The target is a Bet v I/Major latex protein domain-containing protein from fabids.

Target sequence: MAALTFTEEFTSTVEAKRLFTAMILEGDSLLPRLLPQVVKSIETIEGNGGPGTVKKLTFAEGQHVKHRIDALDKDNLTHSYTAIDGVILLDKFESIAYDIKFEATPGGGCKGTFVSKYFPKPDAEIKEEEIKEGKEKAAALYKVVEDYLVANPQACA

Starting minibinder: MSPRRRELRELGLTLEEQFRWALQVIQYLQHMGHPSERASRLFDEAIEVAREVVAEMRRRARQ

Computed backbone of the complex, before any changes:
């Protein structure tokens, strides 16, 4: 079966660079120090931060995920990464590729586009309910980040 | 004030740091796939903290 592709689009009155910075660039500055109950470790197991870098996130309960950085473009506000191993694959997927883009809209706001491609293992059965729930949680995250940036105009400027 | 936000404030985190804690919890727990019941509760607590921080920032902006 070919990859299952899902696209989510969100709009905002907030400038694209601020949303990209808050959601993509500033993602890991405090977490391991303050969250031993959630994250045990974040390790770079291959590479030095650029494309091809593999990071392993180990949760406090022992599960892990491995993400490979595929692209990061701060000027065009795009980021791509692939989940290549771990619990997010549900024993159903060989990988999940993510492509994220923010672009300015007329009038000063932006549009965010989030594409996910699920590459199933042979004979995998996919529950659409799980993907729908993830989309709803992503929308909630986007909303709280947006509200924060509106309330705090100097953040991520 | 939620109990989780109270704990973060007692640790000395500023409003911005409380929000960053919440954002990072939300973002990392989204990568679990099938979260445990405990992880699901923590996700909801982080959303609540984020919303409370924004509400407090809005209140301060009106003063």
């Amino acid at each position: 079966m070919a990859a299952l592709t899902f696209t989510e689009e969100f709009t905002s009155t907030v400038e694209a660079k601020r949303l990209f910075t808050a959601m993509i660039l500033e993602g890991d500055s405090l977490l391991p120090r303050l969250l031993p109950q959630v994250v045990k470790s974040i390790e770079t197991i291959e590479g030095n931060g650029g494309p091809g870098t593999v990071k392993k996130l180990t949760f406090a309960e022992g599960q892990h995920v491995k993400h490979r950085i595929d692209a990061l473009d701060k000027d065009n506000l795009t980021h791509s990464y692939t989940a290549i191993d771990g619990v997010i694959l549900l024993d159903k997927f060989e990988s999940i590729a993510y492509d994220i883009k923010f672009e300015a809209t007329p009038g000063g706001g932006c549009k965010g586009t989030f594409v996910s491609k699920y590459f199933p293992k042979p004979d995998a059965e996919i529950k659409e309910e799980e993907i729908k729930e993830g989309k709803e949680k992503a929308a909630a995250l986007y909303k709280v980040v947006e509200d924060y940036l509106v309330a705090n105009p100097q953040a991520c400027a | 004030m939620s109990p989780r936000r109270r704990e973060l404030r007692e640790l000395g985190l500023t409003l911005e740091e409380q929000f960053r804690w919440a954002l990072q919890v939300i973002q990392y727990l989204q990568h679990m796939g099938h979260p445990s019941e405990r992880a699901s509760r923590l996700f909801d607590e982080a959303i609540e903290v984020a919303r409370e921080v924004v509400a407090e920032m809005r209140r301060r902006a009106r003063q």

All structures and effects on binding described here were computed, not measured, and reflect how a structure prediction model judged each interface.

## Candidate 1: position 54

Changing the binder's valine 54 to glutamine caused a large predicted loss. On helix 3, Val54 had rested against the target's Asp147 and Tyr148, whereas the variant could not be placed reliably. A longer, polar side chain probably suited that spot poorly. The starting design remained the template.

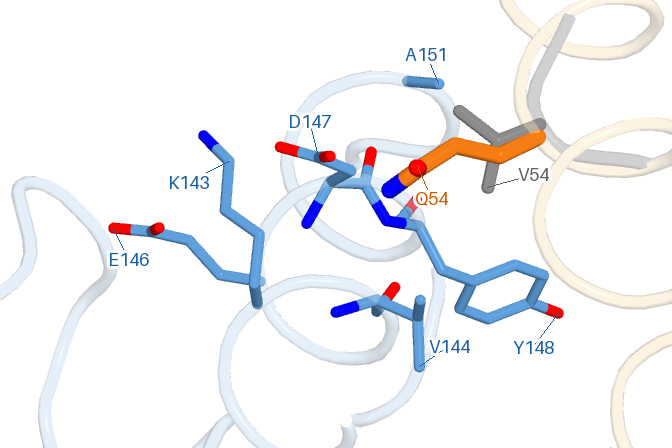
Valine 54 (gray) to glutamine (orange), overlaid on the earlier pose, with target residues including Asp147 and Tyr148 in blue. Here and below, any dashes link polar atoms that lie close in one sampled model; only those that persist from model to model count as bonds in the text.

## Candidate 2: positions 7 and 31

Predicted affinity was lower with glutamate 7 to arginine plus histidine 31 to leucine. His31, on helix 2, had packed against the target's His67 and Tyr81, which leucine only grazed. Position 7, on helix 1, made no lasting contact either way, so Leu31 was the likelier cause, though it was not tested alone.

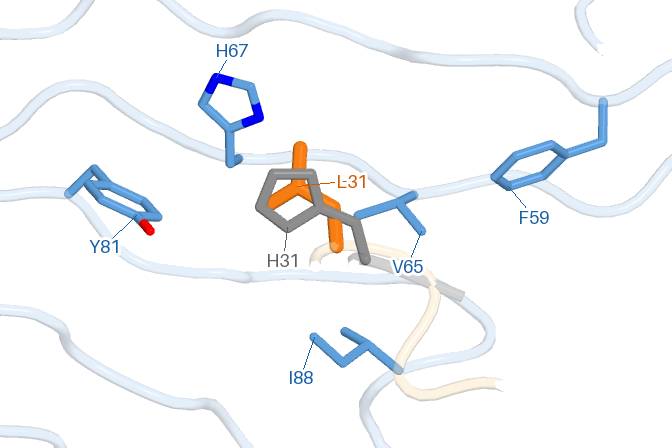
Histidine 31 to leucine, beside target Val65, His67, Tyr81 and Ile88.

## Candidate 3: positions 19 and 58

Combining phenylalanine 19 to isoleucine with arginine 58 to alanine made a far poorer predicted binder. Phe19, on helix 2, had covered the target's Val144, Val145 and Tyr148, while Arg58, on helix 3, had formed a salt bridge with target Asp147. No dependable pose emerged, and losing either interaction could have contributed.

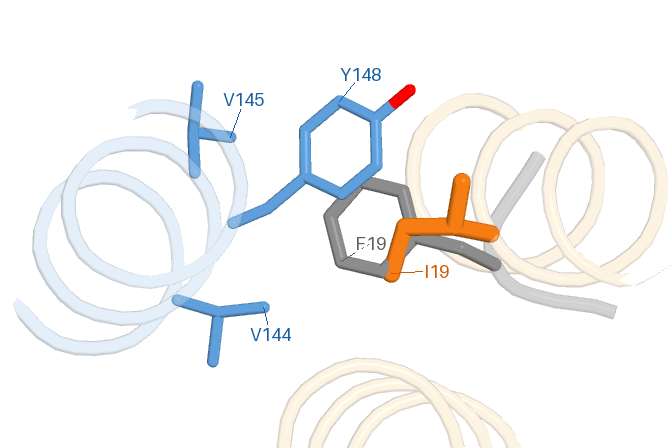
Phenylalanine 19 to isoleucine, with target Val144, Val145 and Tyr148.

## Candidate 4: position 34

The substitution of histidine 34 to phenylalanine brought a large predicted gain. This residue, in the loop between helices 2 and 3, switched target partners from Leu90 to Lys137, whose long hydrocarbon stem may suit a nonpolar ring. The binder's Tyr28 also gained a hydrogen bond to the backbone of target Thr58, and its Met32 reached target Leu57 and Gln63, although helix 3 lost packing against target Gln37 and Val38. This candidate became the template.

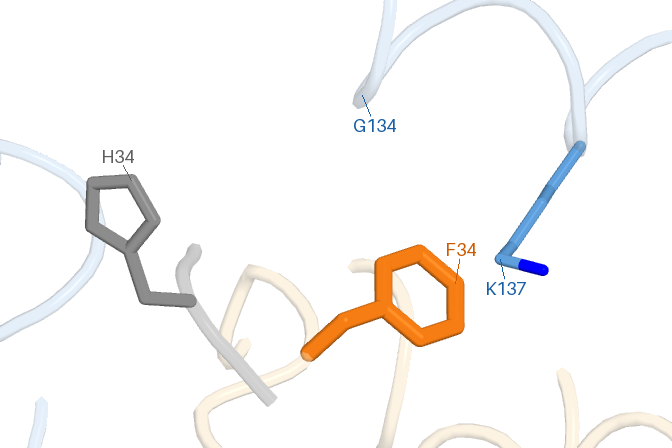
Histidine 34 to phenylalanine near target Gly134 and Lys137, with the old binder overlaid on the new pose.

## Candidate 5: position 50

With alanine 50 to leucine, the design was predicted to bind more weakly. Both side chains met the target's Val144 from helix 3, but the binder's Phe19 and Ile47 now lost that partner, and Ile47 also left target Ala140. Despite some new contacts along helix 2, the extra bulk seemed to crowd out its neighbours.

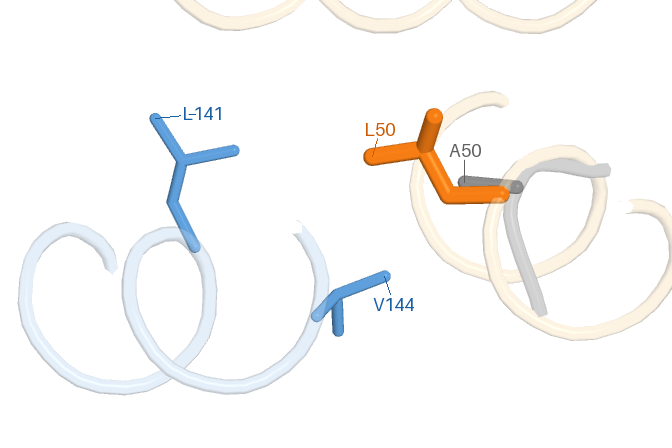
Alanine 50 to leucine, facing target Leu141 and Val144.

## Candidate 6: positions 24 and 57

A large predicted loss followed glutamine 24 to asparagine together with methionine 57 to tryptophan. On helix 2, the shorter Asn24 kept target Leu30 but traded Ser29 for Leu35. On helix 3, Trp57 kept target Tyr148 and added Asn152. These modest shifts explained neither the size of the loss nor which substitution caused it.

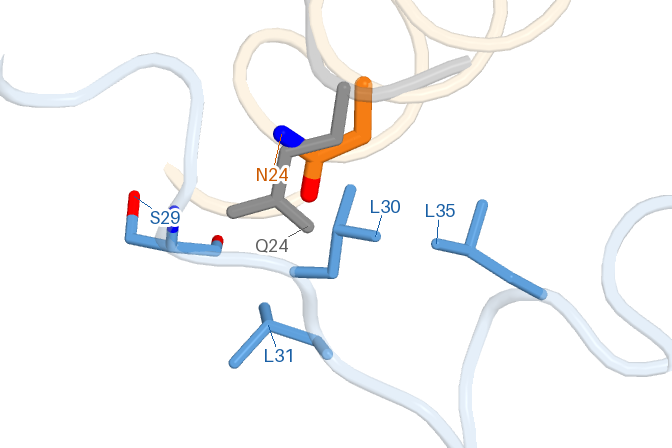
Glutamine 24 to asparagine, among target Ser29, Leu30, Leu31 and Leu35.

## Candidate 7: positions 9 and 31

Arginine 9 to glutamate and histidine 31 to glutamate together gave a better predicted binder. Glu31 stayed against target Leu57 and His67, gave up Tyr81, and gained a backbone hydrogen bond with His67. The binder's Tyr28 also bonded to the backbone of target Phe59. Position 9, on helix 1, had no steady partner, so the new bonds were a plausible explanation, but the shift in overall charge could also have mattered. Both substitutions entered the template.

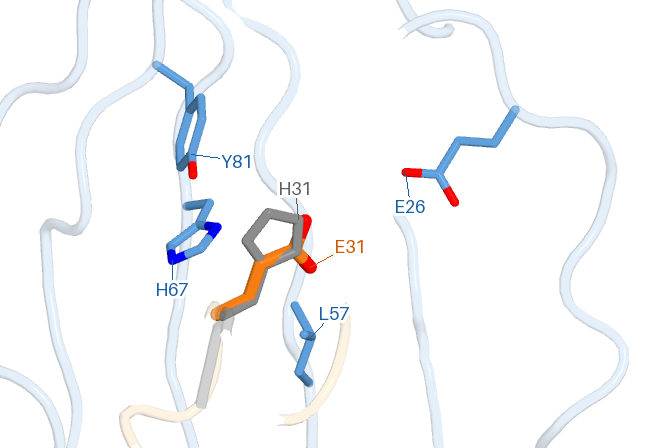
Histidine 31 to glutamate, with target Glu26, Leu57, His67 and Tyr81.

## Candidate 8: position 47

Predicted affinity was essentially unchanged by isoleucine 47 to leucine. Either isomer lay against the target's Ala140 and Val144, suggesting that this helix 3 site was indifferent to where the side chain branched. The template kept isoleucine.

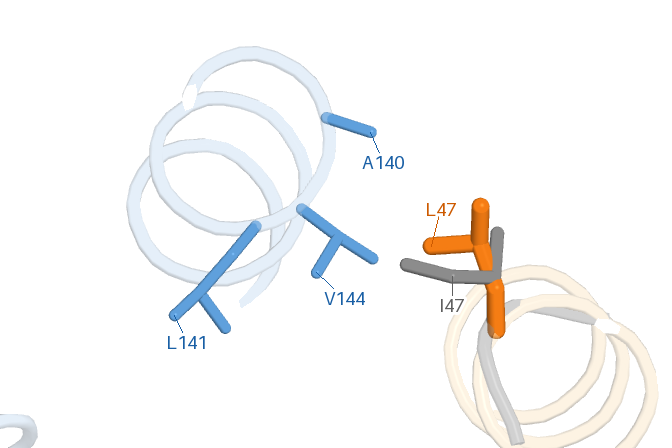
Isoleucine 47 to leucine, next to target Ala140, Leu141 and Val144.

## Candidate 9: position 26

Predicted affinity was higher after isoleucine 26 to methionine. This helix 2 position still touched the target's Leu141, but the binder's Leu23 and Phe43 now joined it there, and its Asp44 formed a salt bridge with target Lys137. Flexible, unbranched methionine may have let both helices settle around Leu141. Met26 was carried forward in the template.

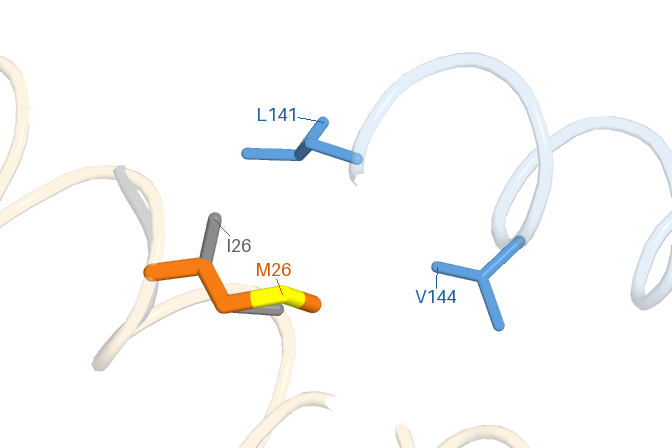
Isoleucine 26 to methionine, beside target Leu141 and Val144.

## Candidate 10: position 20

Changing arginine 20 to serine made little difference to predicted binding. From helix 2, Arg20 had bonded to the backbone of target Asp28 and leaned on Leu30, which serine only brushed. Those contacts were apparently dispensable, or offset by new ones such as a hydrogen bond from binder Ser36 to target Glu61. The template retained Arg20.

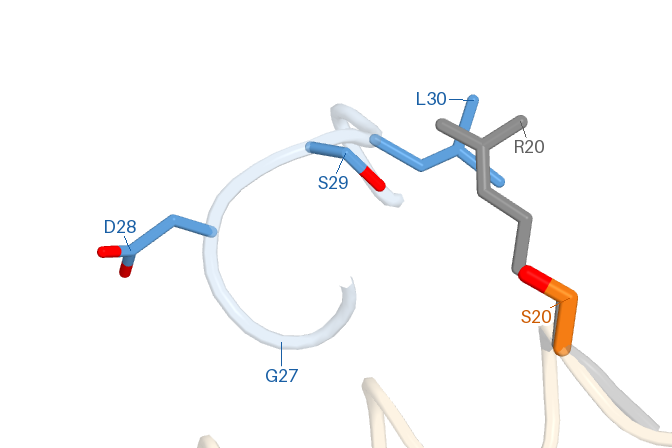
Arginine 20 to serine, along the target loop from Gly27 to Leu30.

## Candidate 11: position 43

With phenylalanine 43 to tryptophan, the candidate was predicted to bind about as well as the template. The larger ring on helix 3 kept target Lys137 but no longer packed against Leu141. Another aromatic side chain thus seemed acceptable without offering an advantage, and Phe43 stayed.

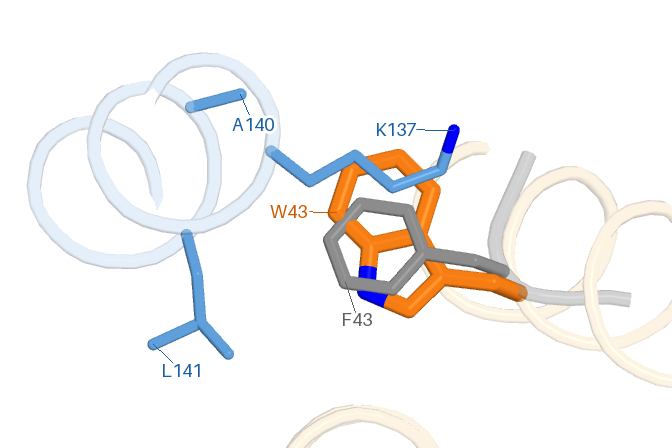
Phenylalanine 43 to tryptophan, with target Lys137, Ala140 and Leu141.

## Candidate 12: positions 31 and 43

Pairing glutamate 31 to serine with phenylalanine 43 to isoleucine left predicted affinity far lower. Ser31 only skimmed target Leu57 and His67 and lacked the backbone hydrogen bond, while Ile43 kept target Lys137 but lost Leu141. The binder's Tyr28 also lost its bond to target Thr58. Smaller side chains may have loosened both sites, but their effects could not be separated.

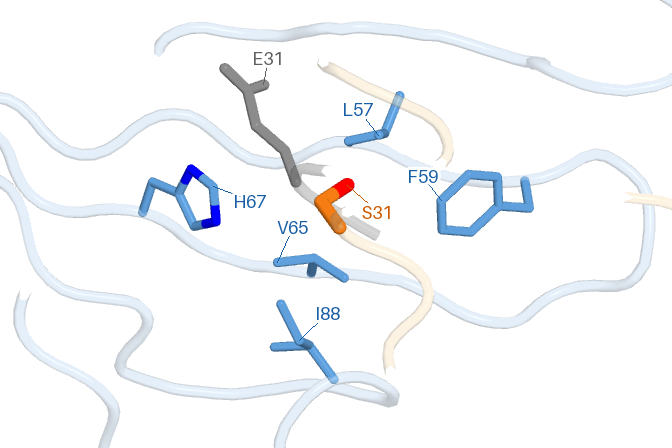
Glutamate 31 to serine, near target Leu57, Phe59, Val65 and His67.

## Candidate 13: positions 26 and 32

Methionine 26 to isoleucine plus methionine 32 to glutamate produced a much poorer predicted binder. At the end of helix 2, Met32 had nestled among target Leu57, Phe59, Gln63, His64 and Val65, of which glutamate kept only Phe59. Ile26 still met target Leu141, but the binder's Leu23 lost Leu141 and Val145. Packing therefore thinned in both regions.

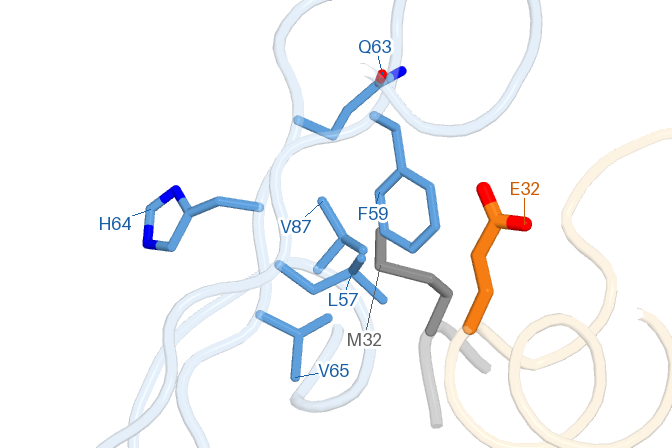
Methionine 32 to glutamate, with target Leu57, Phe59 and Gln63 through Val65.

## Candidate 14: position 32

On its own, methionine 32 to glutamate gave a predicted loss. Glu32 touched target Phe59 and made hydrogen bonds to Gln63 and, backbone to backbone, Ile88, but the binder's Tyr28 lost its bonds to the target strand. The new polar contacts probably could not repay the cost of putting a charge in a largely nonpolar site. The loss was smaller than in candidate 13, consistent with Met26 helping.

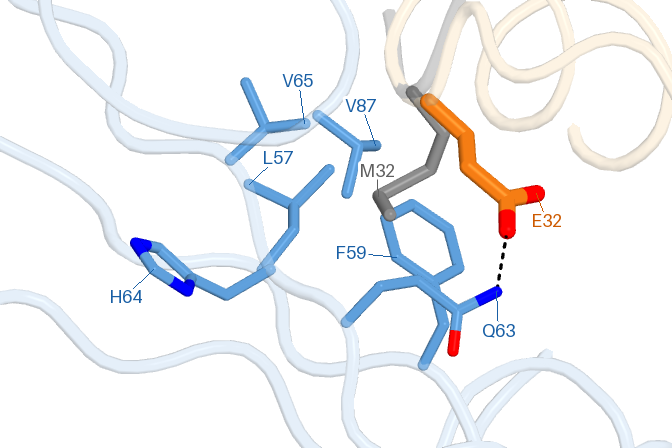
Methionine 32 to glutamate, beside target residues including Phe59, Gln63 and Val87.

## Candidate 15: positions 32 and 43

The design carrying methionine 32 to glutamate and phenylalanine 43 to aspartate was predicted to bind far more weakly. It had no trustworthy pose from which to read contacts. Since Glu32 alone had cost less, Asp43 probably added harm by removing the ring that had covered target Lys137 and Leu141.

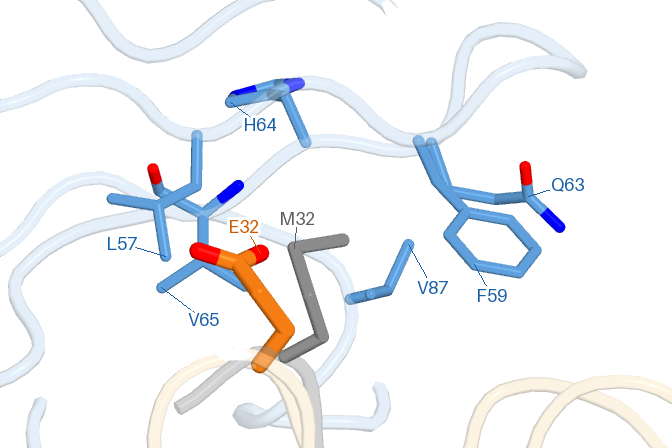
Methionine 32 to glutamate, overlaid on the earlier pose near target Leu57, Phe59 and Val65.

## Candidate 16: position 58

Arginine 58 to alanine was roughly neutral for predicted affinity. In this template Arg58 merely brushed target Asp147 and Ala151, leaving little to lose. That pointed toward Ile19 as the problem in candidate 3, though only tentatively, because Arg58 had still made its salt bridge in the starting design. The template was unchanged.

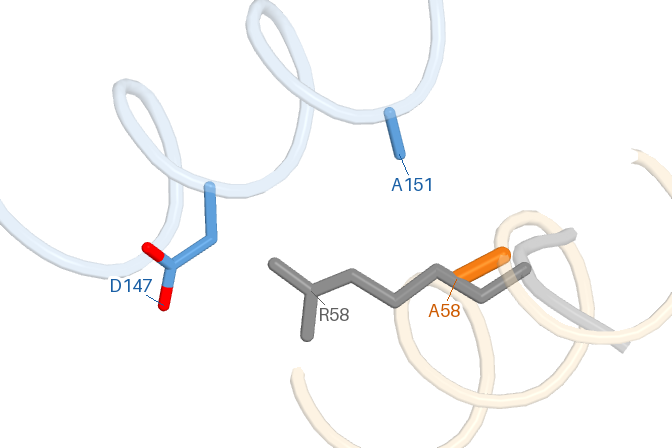
Arginine 58 to alanine, by target Asp147 and Ala151.

## Candidate 17: positions 4 and 36

Arginine 4 to valine with serine 36 to leucine led to a large predicted loss. Leu36 packed against target Phe59 and Gln63, while its neighbour in the binder loop, Pro35, lost those same partners. On helix 1, position 4 gave up only a glancing contact with target Leu35. Displacement of Pro35 was a plausible cause, but neither substitution was tested separately.

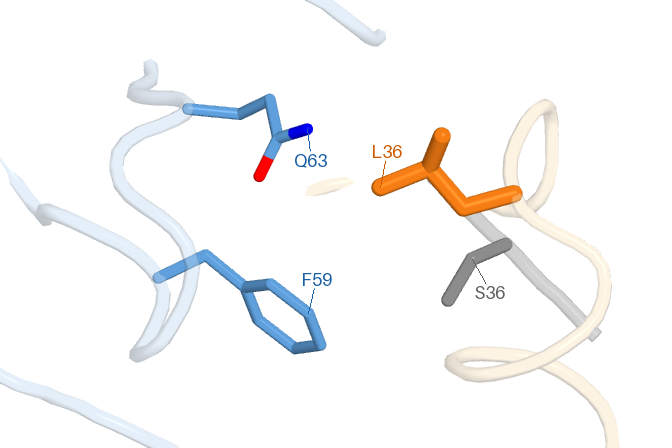
Serine 36 to leucine, facing target Phe59 and Gln63.

## Candidate 18: positions 29 and 54

Predicted affinity fell with leucine 29 to serine and valine 54 to alanine. On helix 2, Ser29 lost leucine's contact with target Phe59, and on helix 3, Ala54 kept target Asp147 but no longer reached Tyr148. Each substitution removed packing against an aromatic ring, so either or both could have been responsible.

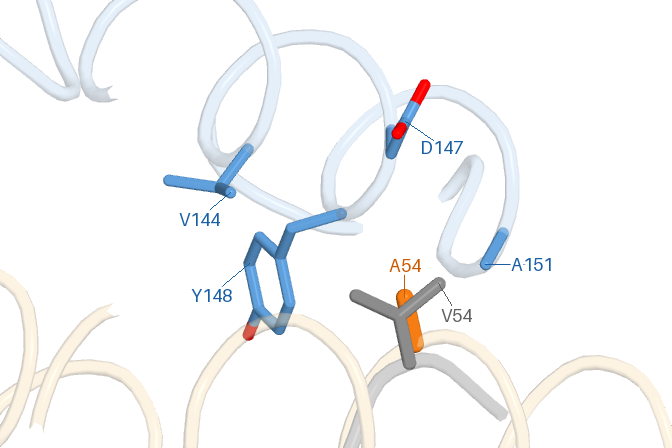
Valine 54 to alanine, with target Val144, Asp147, Tyr148 and Ala151.

## The resulting design

Candidate 9 was the best overall and a far better predicted binder than the starting design. It carried arginine 9 to glutamate, isoleucine 26 to methionine, histidine 31 to glutamate and histidine 34 to phenylalanine.

Final sequence: MSPRRRELEELGLTLEEQFRWALQVMQYLQEMGFPSERASRLFDEAIEVAREVVAEMRRRARQ

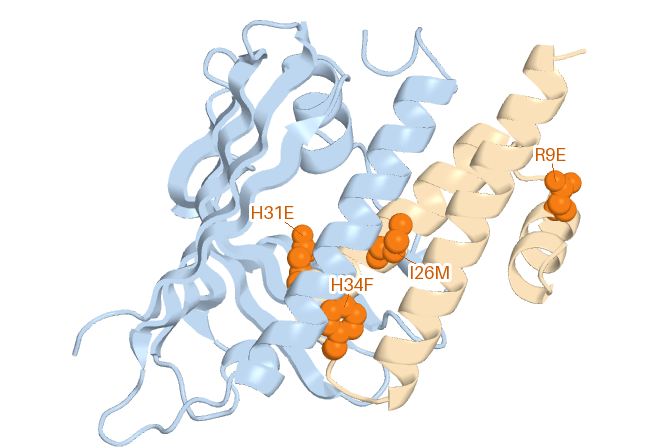
The final complex, with the target in pale blue, the binder in pale orange and the side chains that differ from the start as orange spheres.

## What the predictions favored

The predictions favored a mostly nonpolar face on helices 2 and 3, supported by hydrogen bonds to the target's backbone. Around target Leu57 and Phe59, that meant the binder's Tyr28 and a long, uncharged side chain at position 32. Near target Lys137 and Leu141, it meant phenylalanine at binder position 34, methionine at 26 and an aromatic ring at 43. Along target Ala140 to Tyr148, the preferred binder residues were isoleucine or leucine at 47, a small alanine at 50 and valine at 54. Glu31, Phe19, Gln24 and Leu29 also appeared useful on the binder, though they were only ever changed in paired substitutions.

Binder positions 20 and 58 tolerated small side chains with little change in predicted affinity. The predictions argued against glutamate at 32, leucine's bulk at 50 and glutamine at 54. Less directly, they also disfavored removing the rings at 19 and 43, or placing a side chain at 36 large enough to displace the binder's own Pro35.